Biochemist: The target is a Halobacterial output domain-containing protein from Streptomyces, possibly a single domain of it: MIHSDVTIRYSAATNEVDVSGSAVALEGLGNALLQDDTEVATSQGSDPSPYSAYLSGVRLRLLQDGMVLVAVDEGQGVLTFTGSEESMTVLADNIRDLGREGDAGDHLHIEHHEDHFYLAESPISLVVSRDDG

The starting binder is a nanobody: QWQLVESGGGLVQAGGSLRLSCTASGFSRRISYMGWYRQTAGNEREWVAFIQRSGIAIYADSVKGRFTISRDNAKNTVYLQMNSLKPEDTAVYYCAAQELGSTWNSWGQGTPVTVSS

Predicted complex (target, then binder):
């Protein structure tokens, strides 16, 4: 079990997820997502507002092909990424780059749009936020 | 007032090569990824190749092994080396880039590529 100091907040009413962390935490999360069939436990705070709840972690499942599907497993309370190793590597690298090269307050939208090259149409709208405290 | 300026398109015989380039300017934040889409007459636009700031690249299946994307971060310039061109590669090629924090790609005006048999 891998641990990351990121927090993940979820609102089922809007299907929105925020993954928030420091430079080090985001870089660590991105590195963990490059490993096959990884589960990452994440931190929880005391107040998820303006979201509804904290999620407890991230689960990654690699497929032979396909773009990354972003979803929430509500029964397990985890954020899930499912897709090919190639597409998952792009996702992981974007998260690492925000940690390594971003500034405090920067954010990264991980949301499908038409003509997307690595994300599949997904039920979840995801933002990754750089929050150095 | 960001701007993407493409160059390098033209007419080439099948089996030939072209090198496209695209330079980004006027953006206010760091550019996370850059790449290329193409559009043939009467069809939807399709992605071709993209490259991350780190140098990690991804290619559409139809161009793997024939096209190579590269990037110069200091110049905010992306290049597409297109080898072993086929008539089905005939399209308008659009440079695309995404600024950090944006939900939408920025687009160039397009550079036409025609591959004759």

Where is the site?

Structural biologist: It spans an acidic helical face, a strand around target H107, and a loop carrying target F117. The structures and binding outcomes here all come from computation, and none is measured. Numbering runs sequentially along each chain, with no antibody scheme.

Biochemist: With the starting nanobody as the working design, what does R29F/Q52K/I56T/L100R do?

Structural biologist: It is predicted to bind far worse. Originally, binder R29 pairs with target D106, Q52 hydrogen-bonds to target N94, I56 rests on the helix, and L100 meets target L98 and L108. The variant cannot be placed reliably, so its contacts offer no explanation.

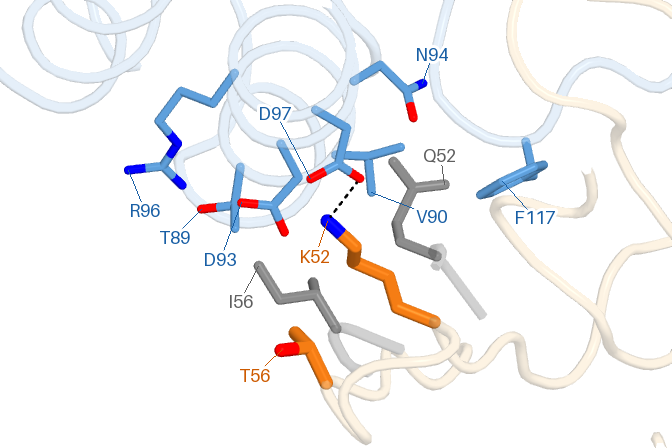
Q52K and I56T near target T89, D93 and N94, with old side chains gray, new ones orange and target residues blue. Throughout, dashed lines are the polar contacts of just the one model drawn; the discussion ignores those that don't recur across predictions.

Biochemist: What about F50Y/I58M/L100N/G101Y?

Structural biologist: Predicted affinity falls sharply. Binder positions 50 and 58 keep their partners, but polar N100 leaves target L98 and L108. Binder Y101 takes over those leucines while losing the backbone bond to target H107. This CDR3 rearrangement may be the cost.

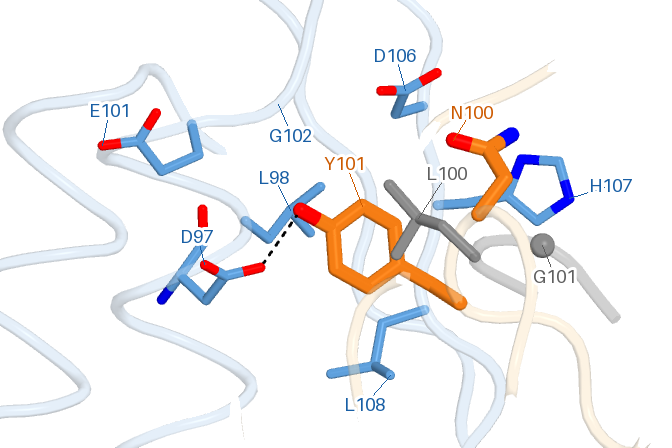
G101Y and L100N beside target D97, L98, H107 and L108.

Biochemist: And S102L/T103R?

Structural biologist: The modelled interface improves, making this the working design. In CDR3, position 102 only grazes target H109 either way. Binder R103 retains threonine's packing against that histidine and adds a salt bridge to target E111, a plausible contributor, though the mutations come together.

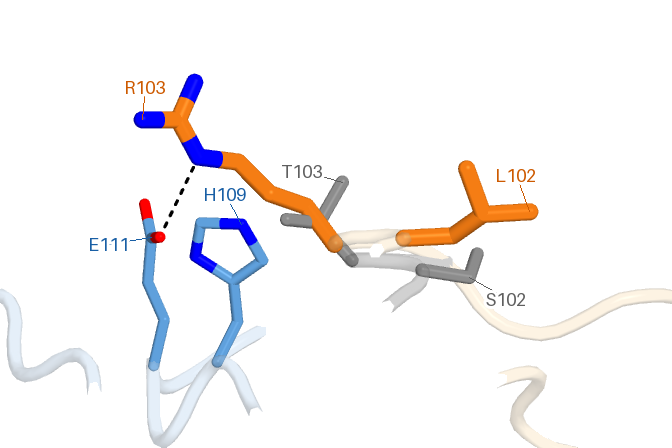
T103R and S102L beside target H109 and E111.

Biochemist: How does R30L/I58M/G101N fare?

Structural biologist: Predicted affinity rises, and all three mutations carry forward. Binder N101 keeps the backbone pairing with target H107 and adds side-chain hydrogen bonds to target D106 and H107, possibly securing CDR3 along the strand. Binder L30 still lies against target E101, without arginine's hydrogen bond, while M58 keeps isoleucine's partners.

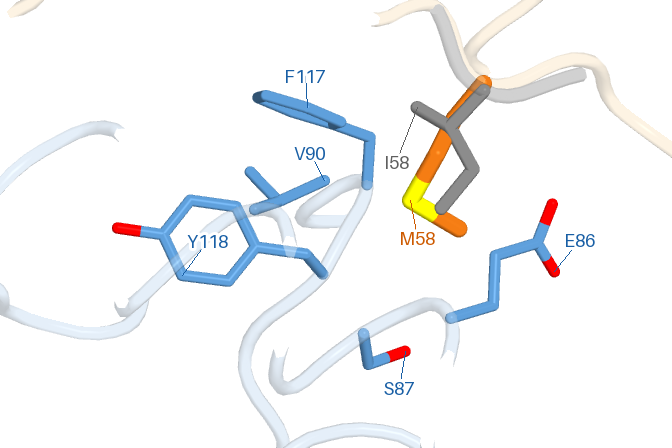
I58M beside target E86, V90 and F117.

Biochemist: What happens with R29H/L30G/F50W?

Structural biologist: It is expected to be a weaker binder. In CDR1, H29 gives up salt bridges to target D103 and D106, and G30 has no side chain to lay against target E101. Binder W50 still meets target F117, so the CDR1 losses seem the likelier cause.

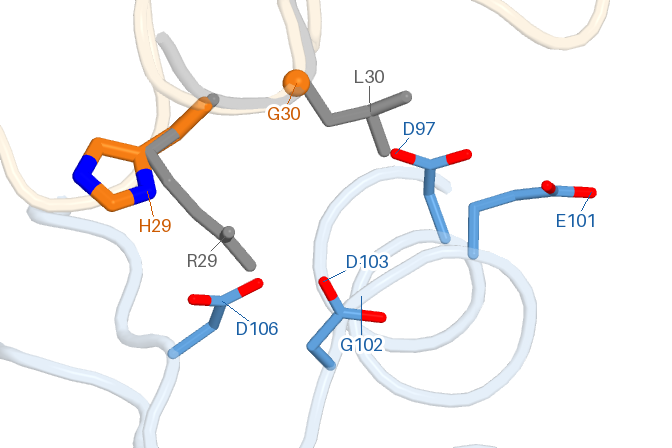
R29H and L30G near target E101, D103 and D106.

Biochemist: And S54H/N101T?

Structural biologist: The modelled interface deteriorates greatly. Binder position 54, in CDR2, switches its hydrogen bond from target D93 to D97. Binder T101 merely leans on target D106, losing every bond to target H107. Its branched side chain may disturb strand pairing, although either mutation could be responsible.

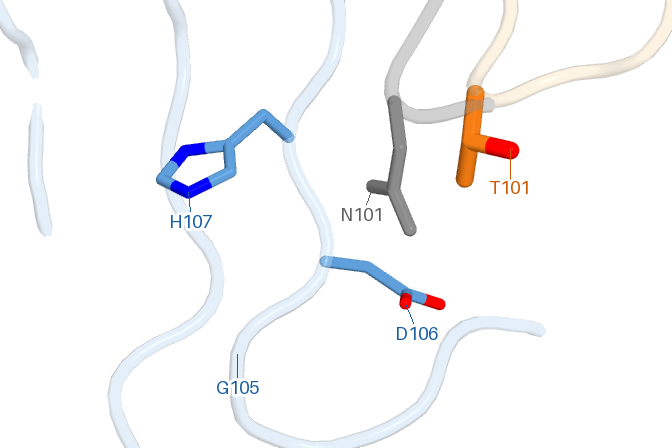
N101T beside target G105, D106 and H107.

Biochemist: What does S32I/I56Y/W104Y do?

Structural biologist: Predicted affinity is about level, so the working design stays. Binder I32 replaces a hydrogen bond to target N94 with packing. In CDR2, the larger Y56 covers target E86, T89 and V90, where isoleucine meets T89 and D93. Binder position 104 has no consistent contact either way.

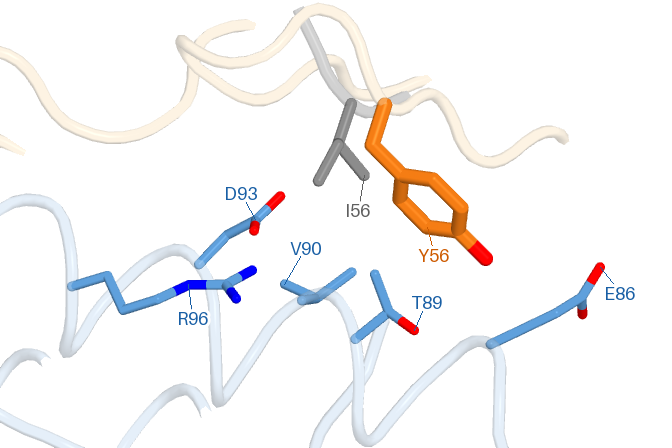
I56Y beside target E86, T89, V90 and D93.

Biochemist: How about R29K/S32F/Y33P/R53Q?

Structural biologist: Predicted affinity decreases steeply. Binder K29 preserves the salt bridges and P33 still touches target F117. However, bulky F32 loses the hydrogen bond to target N94, and neutral Q53 loses the salt bridge to target D97. Phenylalanine beside proline may also distort CDR1.

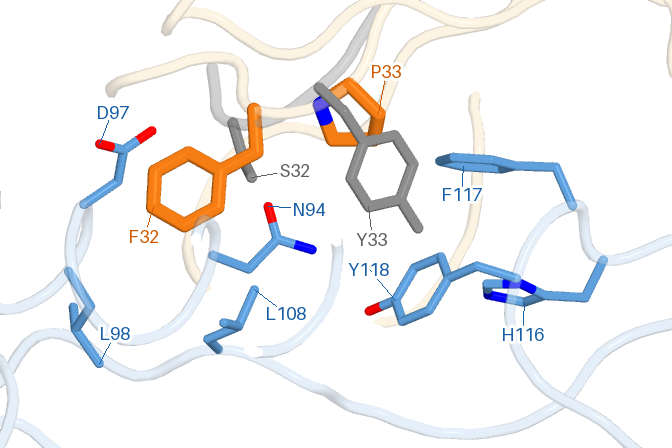
S32F and Y33P near target N94, D97, L98 and F117.

Biochemist: And S32L/Q52T/N105D?

Structural biologist: It is predicted to bind about equally well and is not kept. Binder positions 32 and 52 both lose hydrogen bonds to target N94, but T52 still bonds to target D93 and gains packing on target V90, perhaps compensating. Binder D105, like asparagine, hydrogen-bonds to target H113.

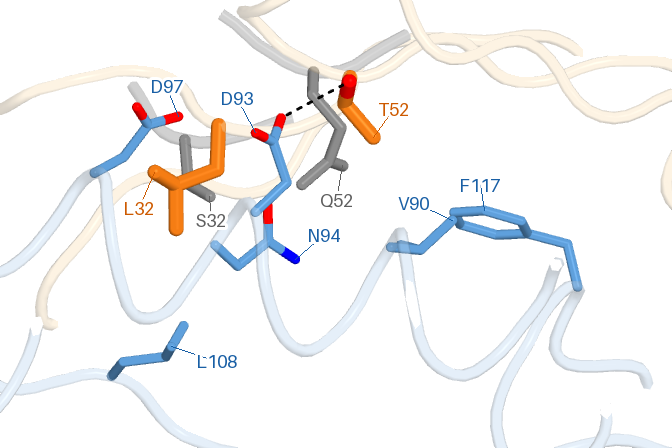
Q52T and S32L near target V90, D93 and N94.

Biochemist: What comes of Q52T/R53S/I56F?

Structural biologist: The modelled interface is no better or worse, leaving the working design in place. In CDR2, T52 again reaches target V90, and F56 spreads over target E86, T89 and V90. Binder S53 trades a salt bridge with target D97 for a hydrogen bond. Gains and losses may cancel.

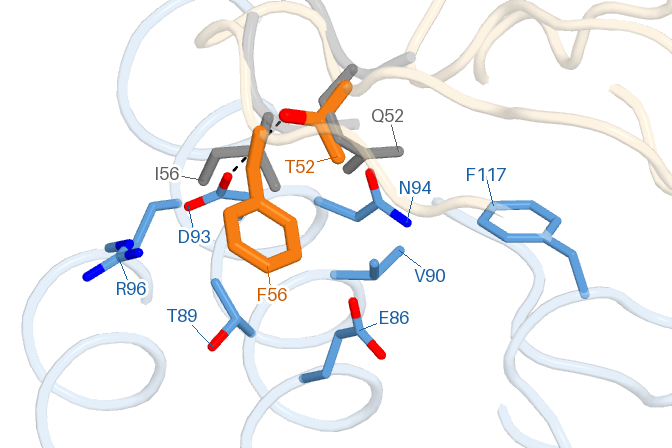
Q52T and I56F beside target E86, T89, V90 and D93.

Biochemist: And S32I/Q52T/I56Y/M58V?

Structural biologist: This variant is predicted to bind better and becomes the working design. Binder I32 exchanges its hydrogen bond for packing on target N94, T52 and Y56 both gain target V90, and V58 keeps methionine's contacts with target E86, V90 and F117. Only M58V is previously untried. Compact valine might accommodate its new neighbours, but no variant isolates it.

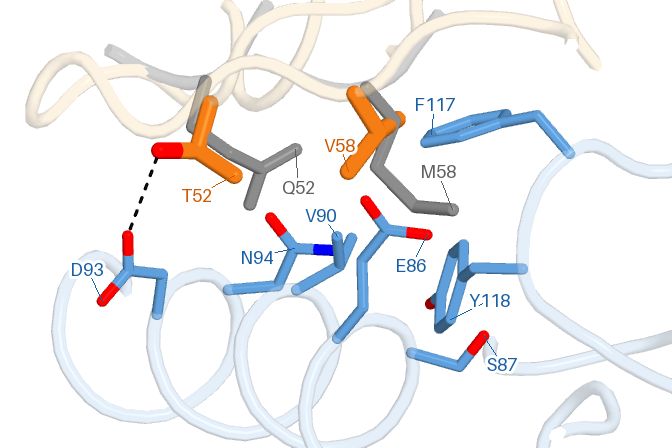
M58V and Q52T near target E86, V90, D93 and F117.

Biochemist: What about Q98L/R103N/W104R?

Structural biologist: Predicted affinity hardly moves, and these CDR3 mutations are dropped. Binder L98 cannot make glutamine's hydrogen bond to the target H109 backbone, and positions 103 and 104 both let go of target E111. Those losses leave the level outcome unexplained.

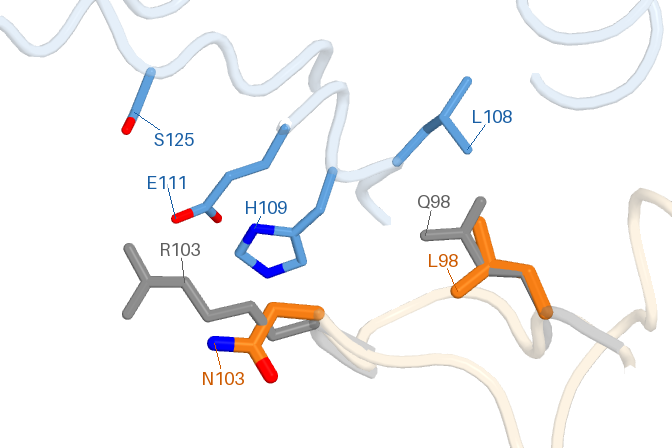
R103N and Q98L near target L108, H109 and E111.

Biochemist: How does I32L/Y56G/R103T fare?

Structural biologist: A weaker binder is expected. Binder L32 only brushes target N94, T103 loses the salt bridge to target E111, and G56 swaps tyrosine's helix packing for a backbone bond to target D93. Since leucine at 32 and loss of that bridge are tolerated in earlier variants, glycine is the likeliest cause.

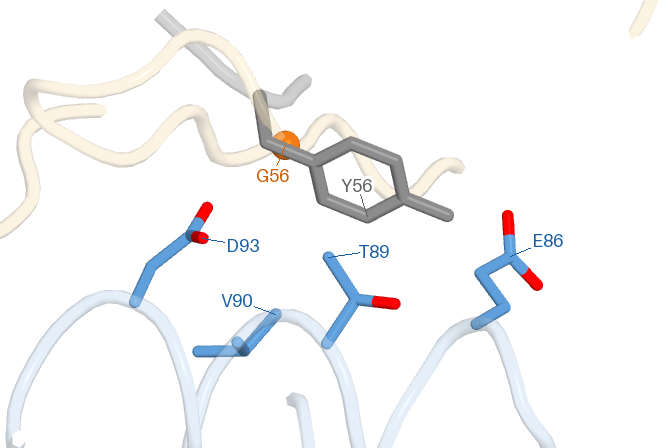
Y56G beside target E86, T89, V90 and D93.

Biochemist: And R53Y/Q98R/L102R/R103P?

Structural biologist: Predicted binding is essentially unchanged, so the working design stands. Binder Y53 and P103 lose salt bridges to target E101 and E111 respectively but keep their packing, which may suffice. Binder R98 still bonds to the backbone of target H109, and R102 remains peripheral.

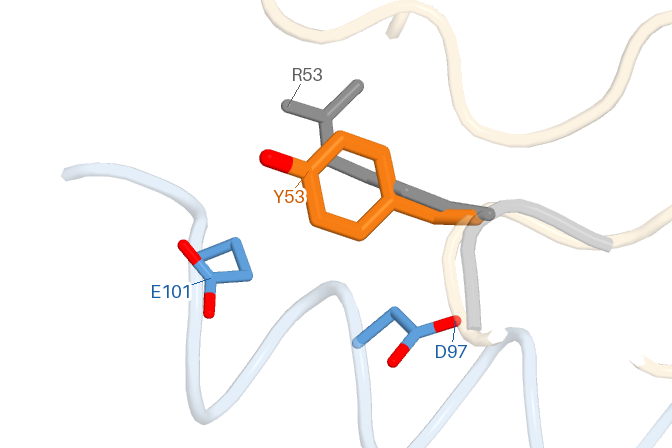
R53Y beside target D97 and E101.

Biochemist: What does Y56N/V58I do?

Structural biologist: Predicted affinity holds roughly steady, and neither mutation is kept. Binder N56 leaves target E86 and V90 but retains target T89 and hydrogen-bonds to target D93, perhaps making up for the ring. Binder I58 covers the same patch as valine.

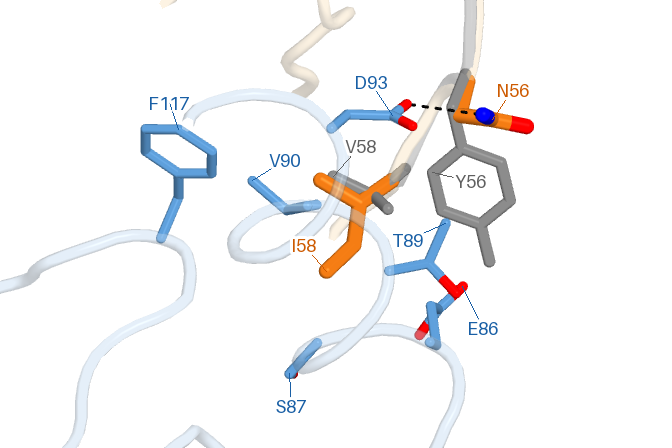
V58I and Y56N near target E86, T89, V90, D93 and F117.

Biochemist: Which design is best overall?

Structural biologist: It carries R30L/S32I/Q52T/I56Y/I58V/G101N/S102L/T103R and is predicted to bind far better than the start, with a confidently modelled interface: QWQLVESGGGLVQAGGSLRLSCTASGFSRLIIYMGWYRQTAGNEREWVAFITRSGYAVYADSVKGRFTISRDNAKNTVYLQMNSLKPEDTAVYYCAAQELNLRWNSWGQGTPVTVSS

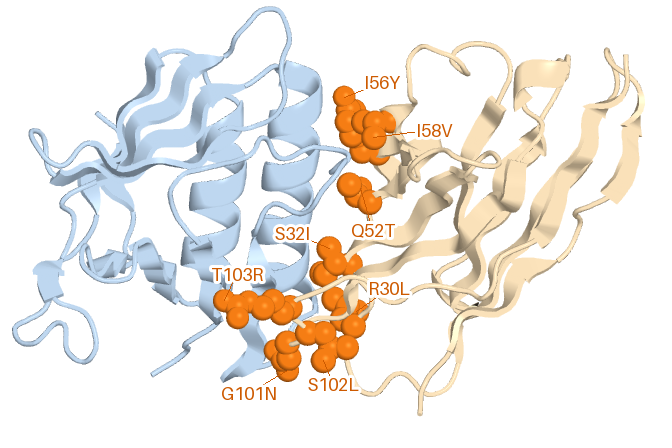
The final complex, with the target pale blue, the binder pale orange and side chains that differ from the start as orange spheres.

Biochemist: So what does this target want from a binder?

Structural biologist: Reading across these grouped mutations, the predictions favor a CDR3 that follows the strand, with hydrophobic L100 against target L98 and L108, and N101 hydrogen-bonding to target D106 and H107. They favor a positive charge at binder 29 for target D103 and D106, and aromatic binder residues 33, 47 and 50 around target F117. Along the helix, they favor small hydroxyl side chains at binder 52 and 54 for target D93, a side chain at 56 that reaches target T89, and an aliphatic one at 58 against target V90. Salt bridges from binder 53 and 103 appear optional. The changes to avoid, each seen only alongside others, are glycine at binder 30 or 56, proline at 33, a polar or charged residue at 100, and anything at 101 that breaks the backbone pairing with target H107.